The target is isoform 2 of JmjC domain-containing protein 8.

Target sequence: MAPASRLLALWALAAVALPGSGAEGDGGWYAFVRPVILQGLTDNSRFRALCSRDRLLASFGDRVVRLSTANTYSYHKVDLPFQEYVEQLLHPQDPTSLGNDTLYFFGDNNFTEWASLFRHYSPPPFGLLGTAPAYSFGIAGAGSGVPFHWHGPGYSEVIYGRKRWFLYPPEKTPEFHPNKTTLAWLRDTYPALPPSARPLECTIRAGEVLYFPDRWWHATLNLDTSVFISTFLG

Starting minibinder: MKIKAPNGKEVEVPDEDAEELIKLIKENDADPVLLIDKDGNIARIFQLDDGELAIIGYDGEEIDNIEDYKKVLVREVR

All structures and outcomes described here are model predictions, and none comes from an experiment.

## Position 57

What does the binder substitution G57N do? Predicted affinity is about the same. Neither glycine nor asparagine makes a steady target contact from this loop position, and although the pose shifts, the starting design remains the current lead.

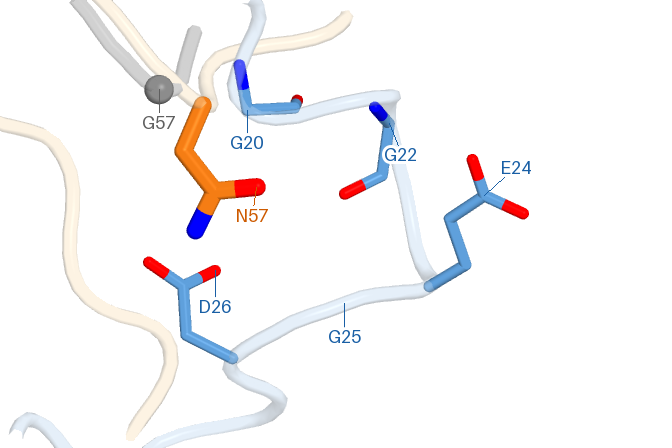
G57N near target G20, G22, E24, G25 and D26, with the old side chain in gray, the new one in orange and target residues in blue. These views use one predicted model apiece and draw its polar contacts as dashes; some don't hold up in repeat predictions, and the text doesn't count them.

## Positions 72, 73 and 76

How does the binder fare with V72I/L73K/E76A? Predicted binding is much weaker. All three positions lie on binder strand 6. In the lead, V72 rests against target L38 and L41, L73 packs on target Q39 and hydrogen-bonds to it backbone to backbone, and E76 only grazes the target. The candidate has no reliable pose, so we cannot trace the loss to one substitution.

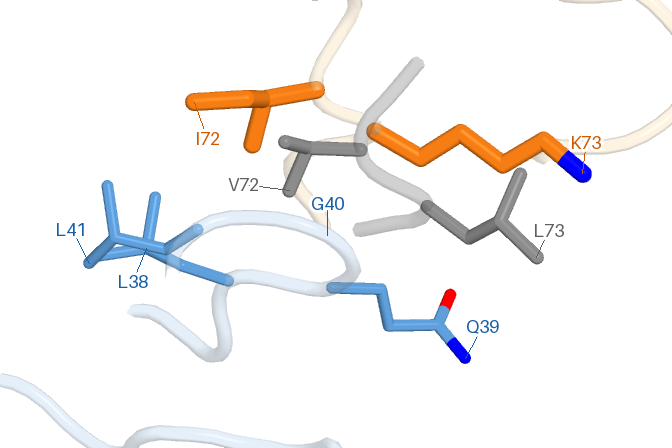
V72I/L73K beside target L38, Q39, G40 and L41.

## Positions 42, 73 and 76

And with I42Q/L73I/E76I? This candidate is a much better predicted binder. On strand 4, Q42 keeps the old contact with target F126 and adds L18. I73 holds target Q39 as leucine did, while I76 now packs against target R34. The pose shifts, binder P6 meets target W11, and binder V77 gains a backbone hydrogen bond to R34.

Isoleucine favors strand geometry, which may help at 73 and 76, but no substitution can take the credit alone. All three carry forward in the new lead.

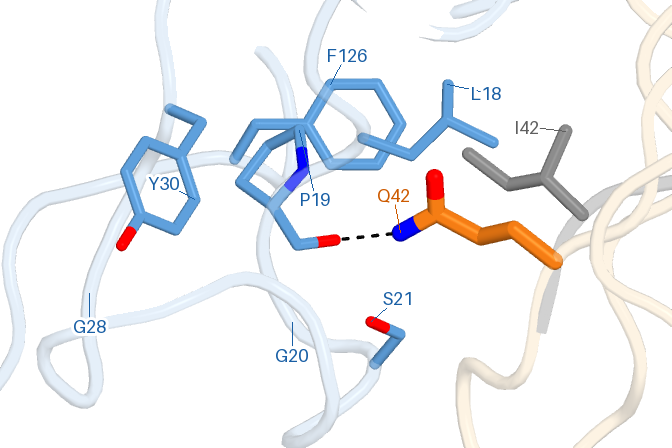
I42Q with target L18, P19, G20, S21, G28, Y30 and F126.

## Positions 42, 48 and 70

What follows from Q42H/L48F/K70E? Predicted affinity is much lower, and the lead stands. In a shifted pose, H42 gives up target L18 and F126 and merely brushes P19 and S21. F48, also on strand 4, keeps target L10 and adds R6. On strand 6, E70 loses the hydrogen bond that lysine donated to the backbone of target L41, a role a carboxylate cannot fill. The losses at 42 and 70 are both plausible causes.

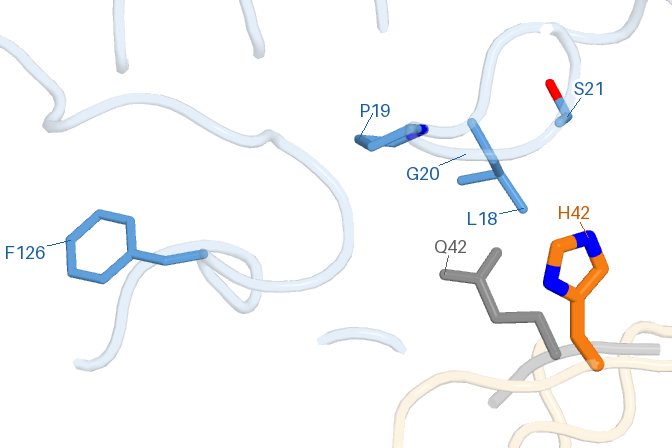
Q42H with target L18, P19, G20, S21 and F126.

## Positions 42, 72 and 74

Where does Q42I/V72I/V74A take us? The candidate is predicted to bind much worse and is set aside. I72 still packs on target L38 and L41, but I42 finds no steady partner. On strand 6, V74 lay against target V36 and L38, which alanine hardly reaches. Shortening that side chain probably leaves a hydrophobic patch underfilled, though its effect is not isolated.

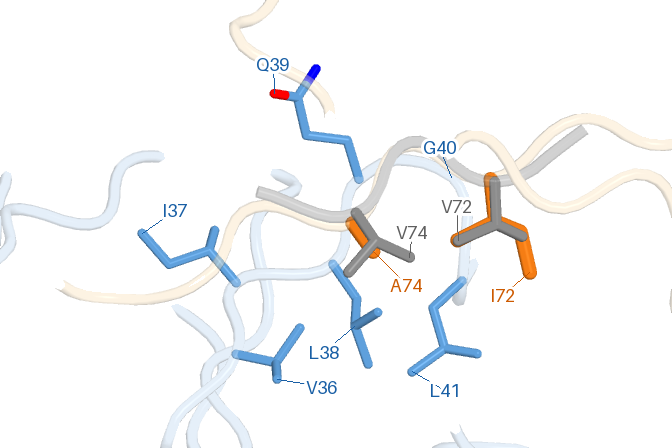
V72I/V74A along target residues V36 to L41.

## Position 77

What happens with V77M alone? Predicted binding is much weaker. From the loop after strand 6, V77 packs among target P35, V36, I37, L200, E201 and C202. Methionine keeps the backbone hydrogen bonds to R34 and P35 but trades V36 for L167, and binder F46 loses target L10. The site seems to suit a compact, branched side chain better than a long, flexible one, and valine stays.

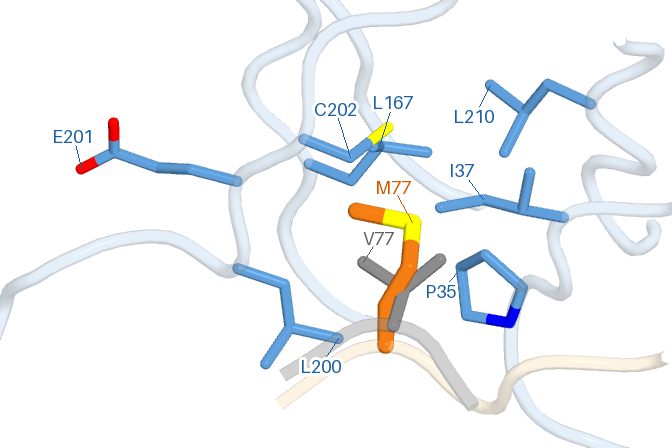
V77M among target P35, I37, L167, L200, E201, C202 and L210.

## Position 77 again

What about V77W? This is a much poorer predicted binder than the lead, and it cannot be placed confidently on the target. The indole ring is probably too large for the space valine occupies between target P35 and C202. As with methionine, extra hydrophobic bulk does not help here.

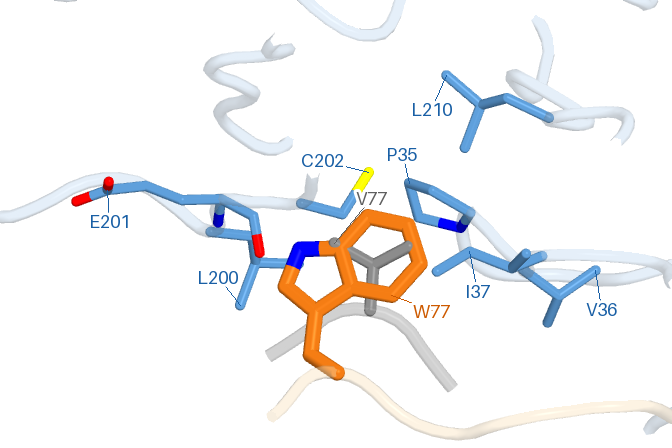
V77W with target P35, V36, I37, L200, E201, C202 and L210.

## Positions 6, 72 and 74

How does P6S/V72S/V74I compare? Predicted affinity is much lower, so the lead is unchanged. Binder P6, on strand 1, packed on target W11, and the two valines covered target V36, L38 and L41. Serines remove nonpolar surface and isoleucine might crowd its neighbors, but without a trustworthy pose these remain guesses.

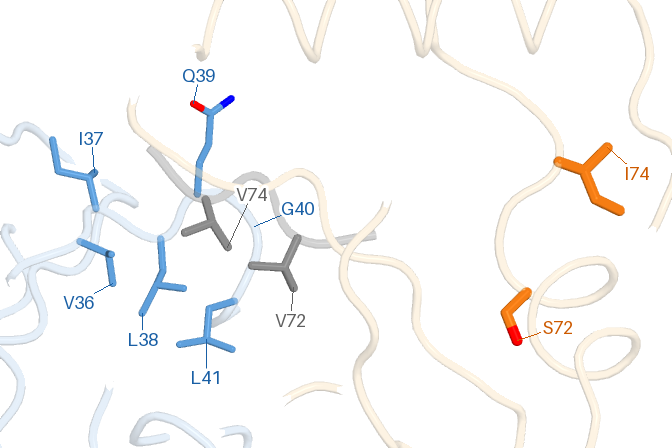
V74I/V72S beside target residues V36 to L41, with the candidate laid onto the earlier design's pose.

## Position 73

What does I73E do? The candidate is predicted to bind much worse. Glutamate retains the backbone pairing with target Q39 but loses isoleucine's packing against it. The pose also moves, separating binder P6 from target W11 and binder F46 from target L10. Either the added charge or the lost packing could be responsible, and I73 stays.

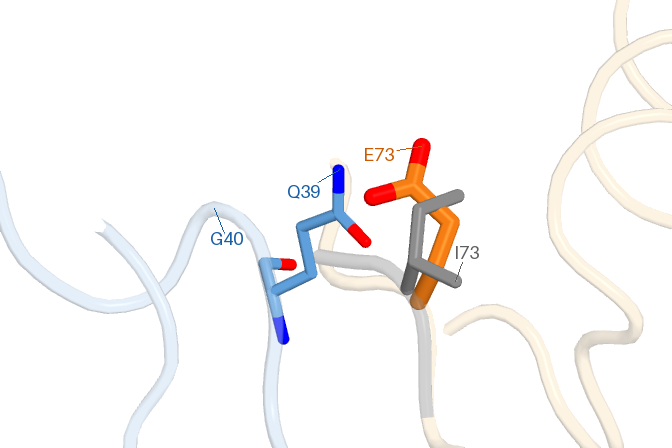
I73E beside target Q39 and G40.

## Position 73 again

And the uncharged counterpart, I73Q? Predicted binding is much weaker than the lead's. Once more the backbone pairing with target Q39 survives while the packing disappears. Charge alone therefore seems an unlikely explanation. This position appears to need an aliphatic side chain, even though its partner is polar.

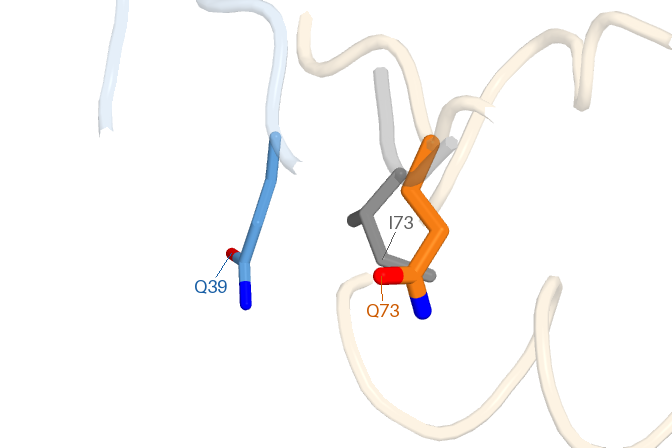
I73Q beside target Q39.

## Position 36

What comes of I36V? Predicted affinity is lower. On binder strand 3, I36 packs against target F126, whereas valine, one carbon shorter, has no steady contact. That extra reach to the aromatic ring apparently matters, and isoleucine is kept.

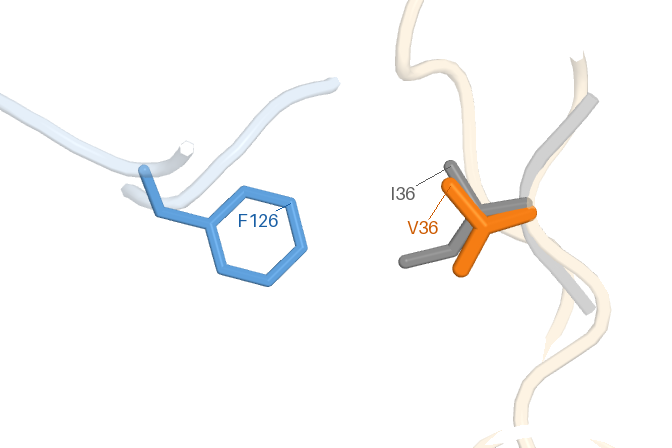
I36V with target F126.

## Positions 42, 72 and 74 again

How does Q42L/V72N/V74L fare? It is a much poorer predicted binder and is dropped. The lead's contacts from Q42 to target L18 and F126, and from the valines to target V36, L38 and L41, give way to an uncertain pose. Asparagine is a poor chemical match for two leucines, but we cannot separate its effect from the others.

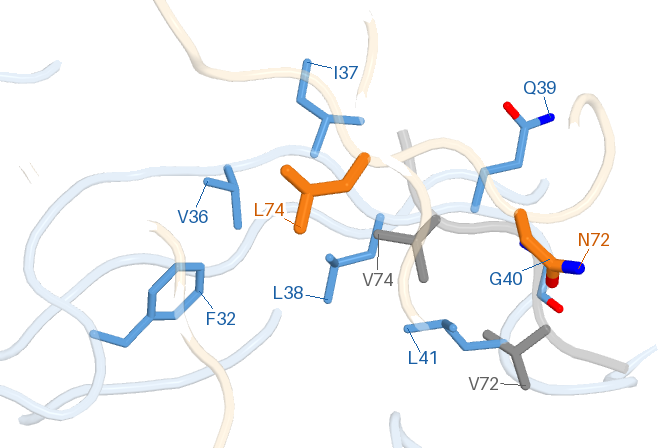
V74L/V72N with target F32 and residues V36 to L41.

## Position 44

What is the effect of R44F? Predicted binding is stronger. On strand 4, R44 packed on target A14 and hydrogen-bonded to the backbone of L13, A14, V16 and A17. Phenylalanine gives these up and packs against target F32, while binder P6 loses target W11.

Why might that trade pay? Polar groups must shed water to bond with each other, so their net gain can be small, whereas burying aromatic surface is often favorable. R44F joins the current lead.

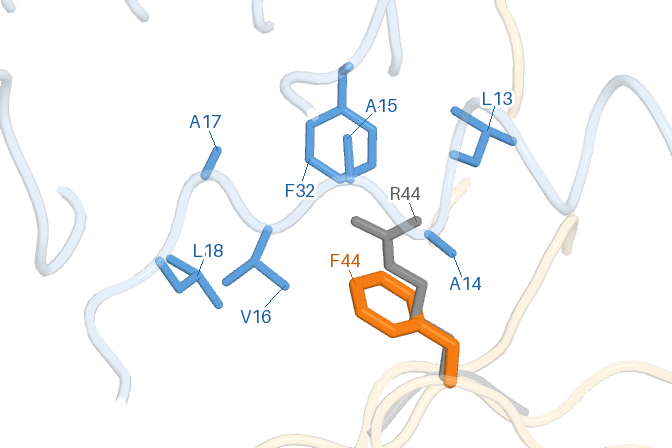
R44F with target residues L13 to L18 and F32.

## Position 49

What does D49F bring? The candidate is predicted to bind worse. Binder D49, in a loop, only skims target R6, and phenylalanine has no steady partner. The pose shifts, bringing binder G40, A43 and I45 into contact with target S5, L8 and W11, respectively. These gains do not explain the decline, and aspartate stays.

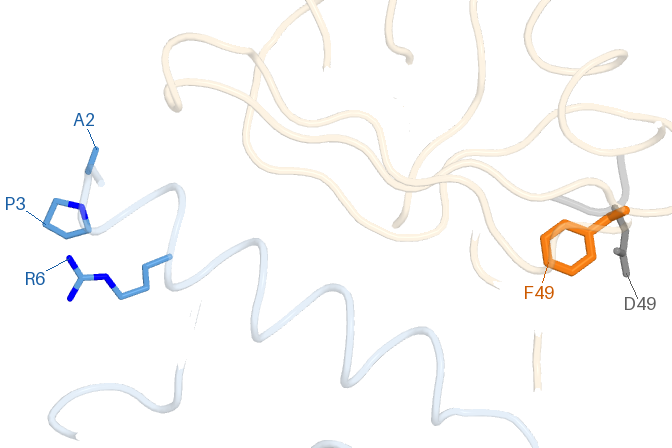
D49F near target A2, P3 and R6.

## Position 49 again

And D49E? Predicted affinity is essentially unchanged. Glutamate keeps the negative charge and makes no lasting target contact, so either acid seems acceptable in this loop. The lead retains D49.

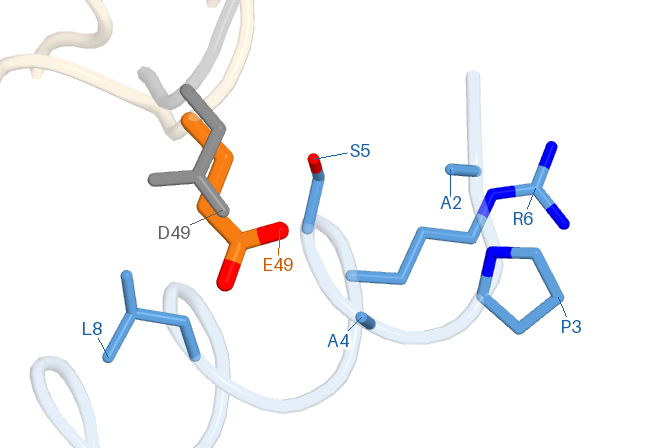
D49E near target A2, P3, A4, S5, R6 and L8.

## Position 46

What happens with F46Y? Predicted binding is about level with the lead's. On strand 4, F46 packs on target L10, which tyrosine only brushes, while binder Q42 picks up packing on target F126. The hydroxyl appears tolerated without offering an advantage, so F46 stays.

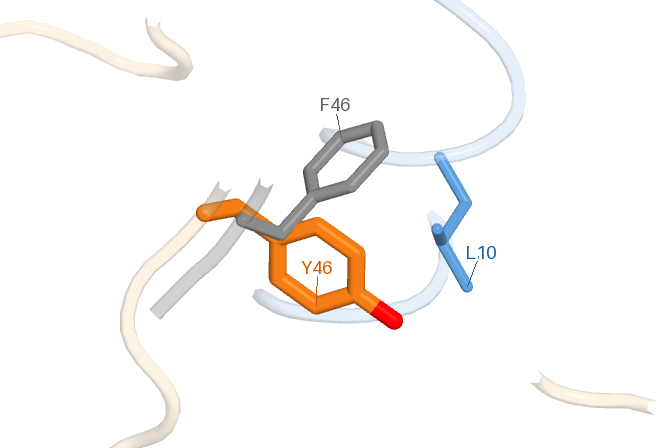
F46Y with target L10.

## Position 74

What does V74F do on its own? The result is a poorer predicted binder. Phenylalanine packs on target V36 and L38 just as valine did, but the pose shifts. The contacts alone do not explain the loss, though the ring may be too bulky for the paired strands to sit as before. Valine is retained.

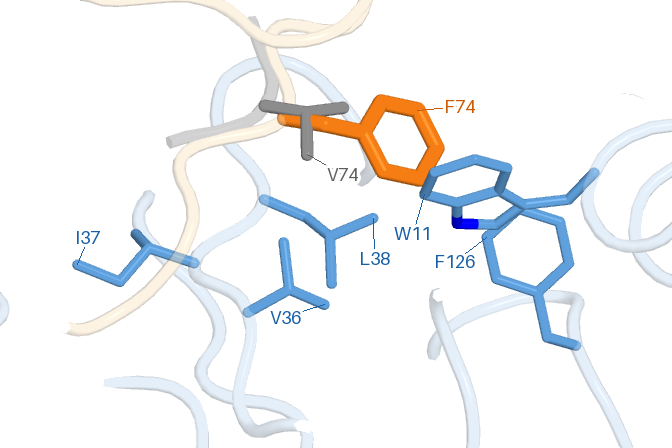
V74F with target W11, V36, I37, L38 and F126.

## Position 34

How does L34M fare? Predicted affinity is higher. On strand 3, L34 scarcely met target L18, whereas methionine packs against target F32 and F126. Its flexible, sulfur-containing chain plausibly fits these rings better. The pose shifts, and binder Q42 packs on target Y30 and F126 and hydrogen-bonds to the Y30 backbone, while binder V77 loses target I37. L34M is carried forward.

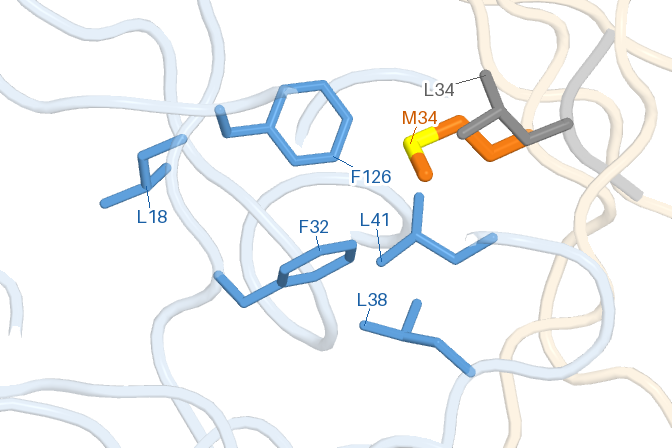
L34M with target L18, F32, L38, L41 and F126.

## The final design

The best design overall carries L34M/I42Q/R44F/L73I/E76I. It is predicted to bind much better than the starting design, with a confidently modelled interface.

Final sequence: MKIKAPNGKEVEVPDEDAEELIKLIKENDADPVMLIDKDGNQAFIFQLDDGELAIIGYDGEEIDNIEDYKKVIVRIVR

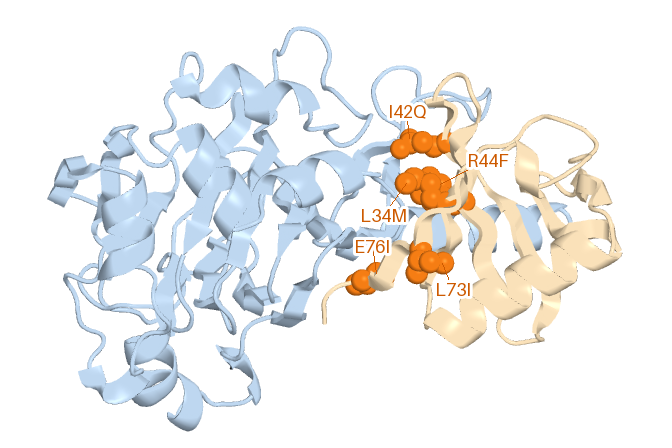
The final complex, with the target in pale blue, the binder in pale orange and side chains that differ from the start as orange spheres.

## What this target wants

The predictions favor a binder strand paired along target P35 to Q39 through the backbones of binder I73, R75 and V77. They favor an aliphatic side chain at 73 and compact valines at 74 and 77. Binder V72 covers target L38 and L41, and I76 meets target V16 and R34, though neither position was changed alone. Binder K70 hydrogen-bonds to the L41 backbone, R75 forms a salt bridge with target E208, and R78 pairs with the E201 backbone.

The predictions also favor covering the target's aromatic residues: binder M34 against F32 and F126, I36 against F126, and F44 against Y30 and F32, with Q42 supplying a hydrogen bond to Y30.

They weigh against glutamate or glutamine at 73, larger side chains at 77, phenylalanine at 74 or 49, and shortening I36. Hydrophobic side chains appear to help where their shape fits the target, and added bulk alone is not enough.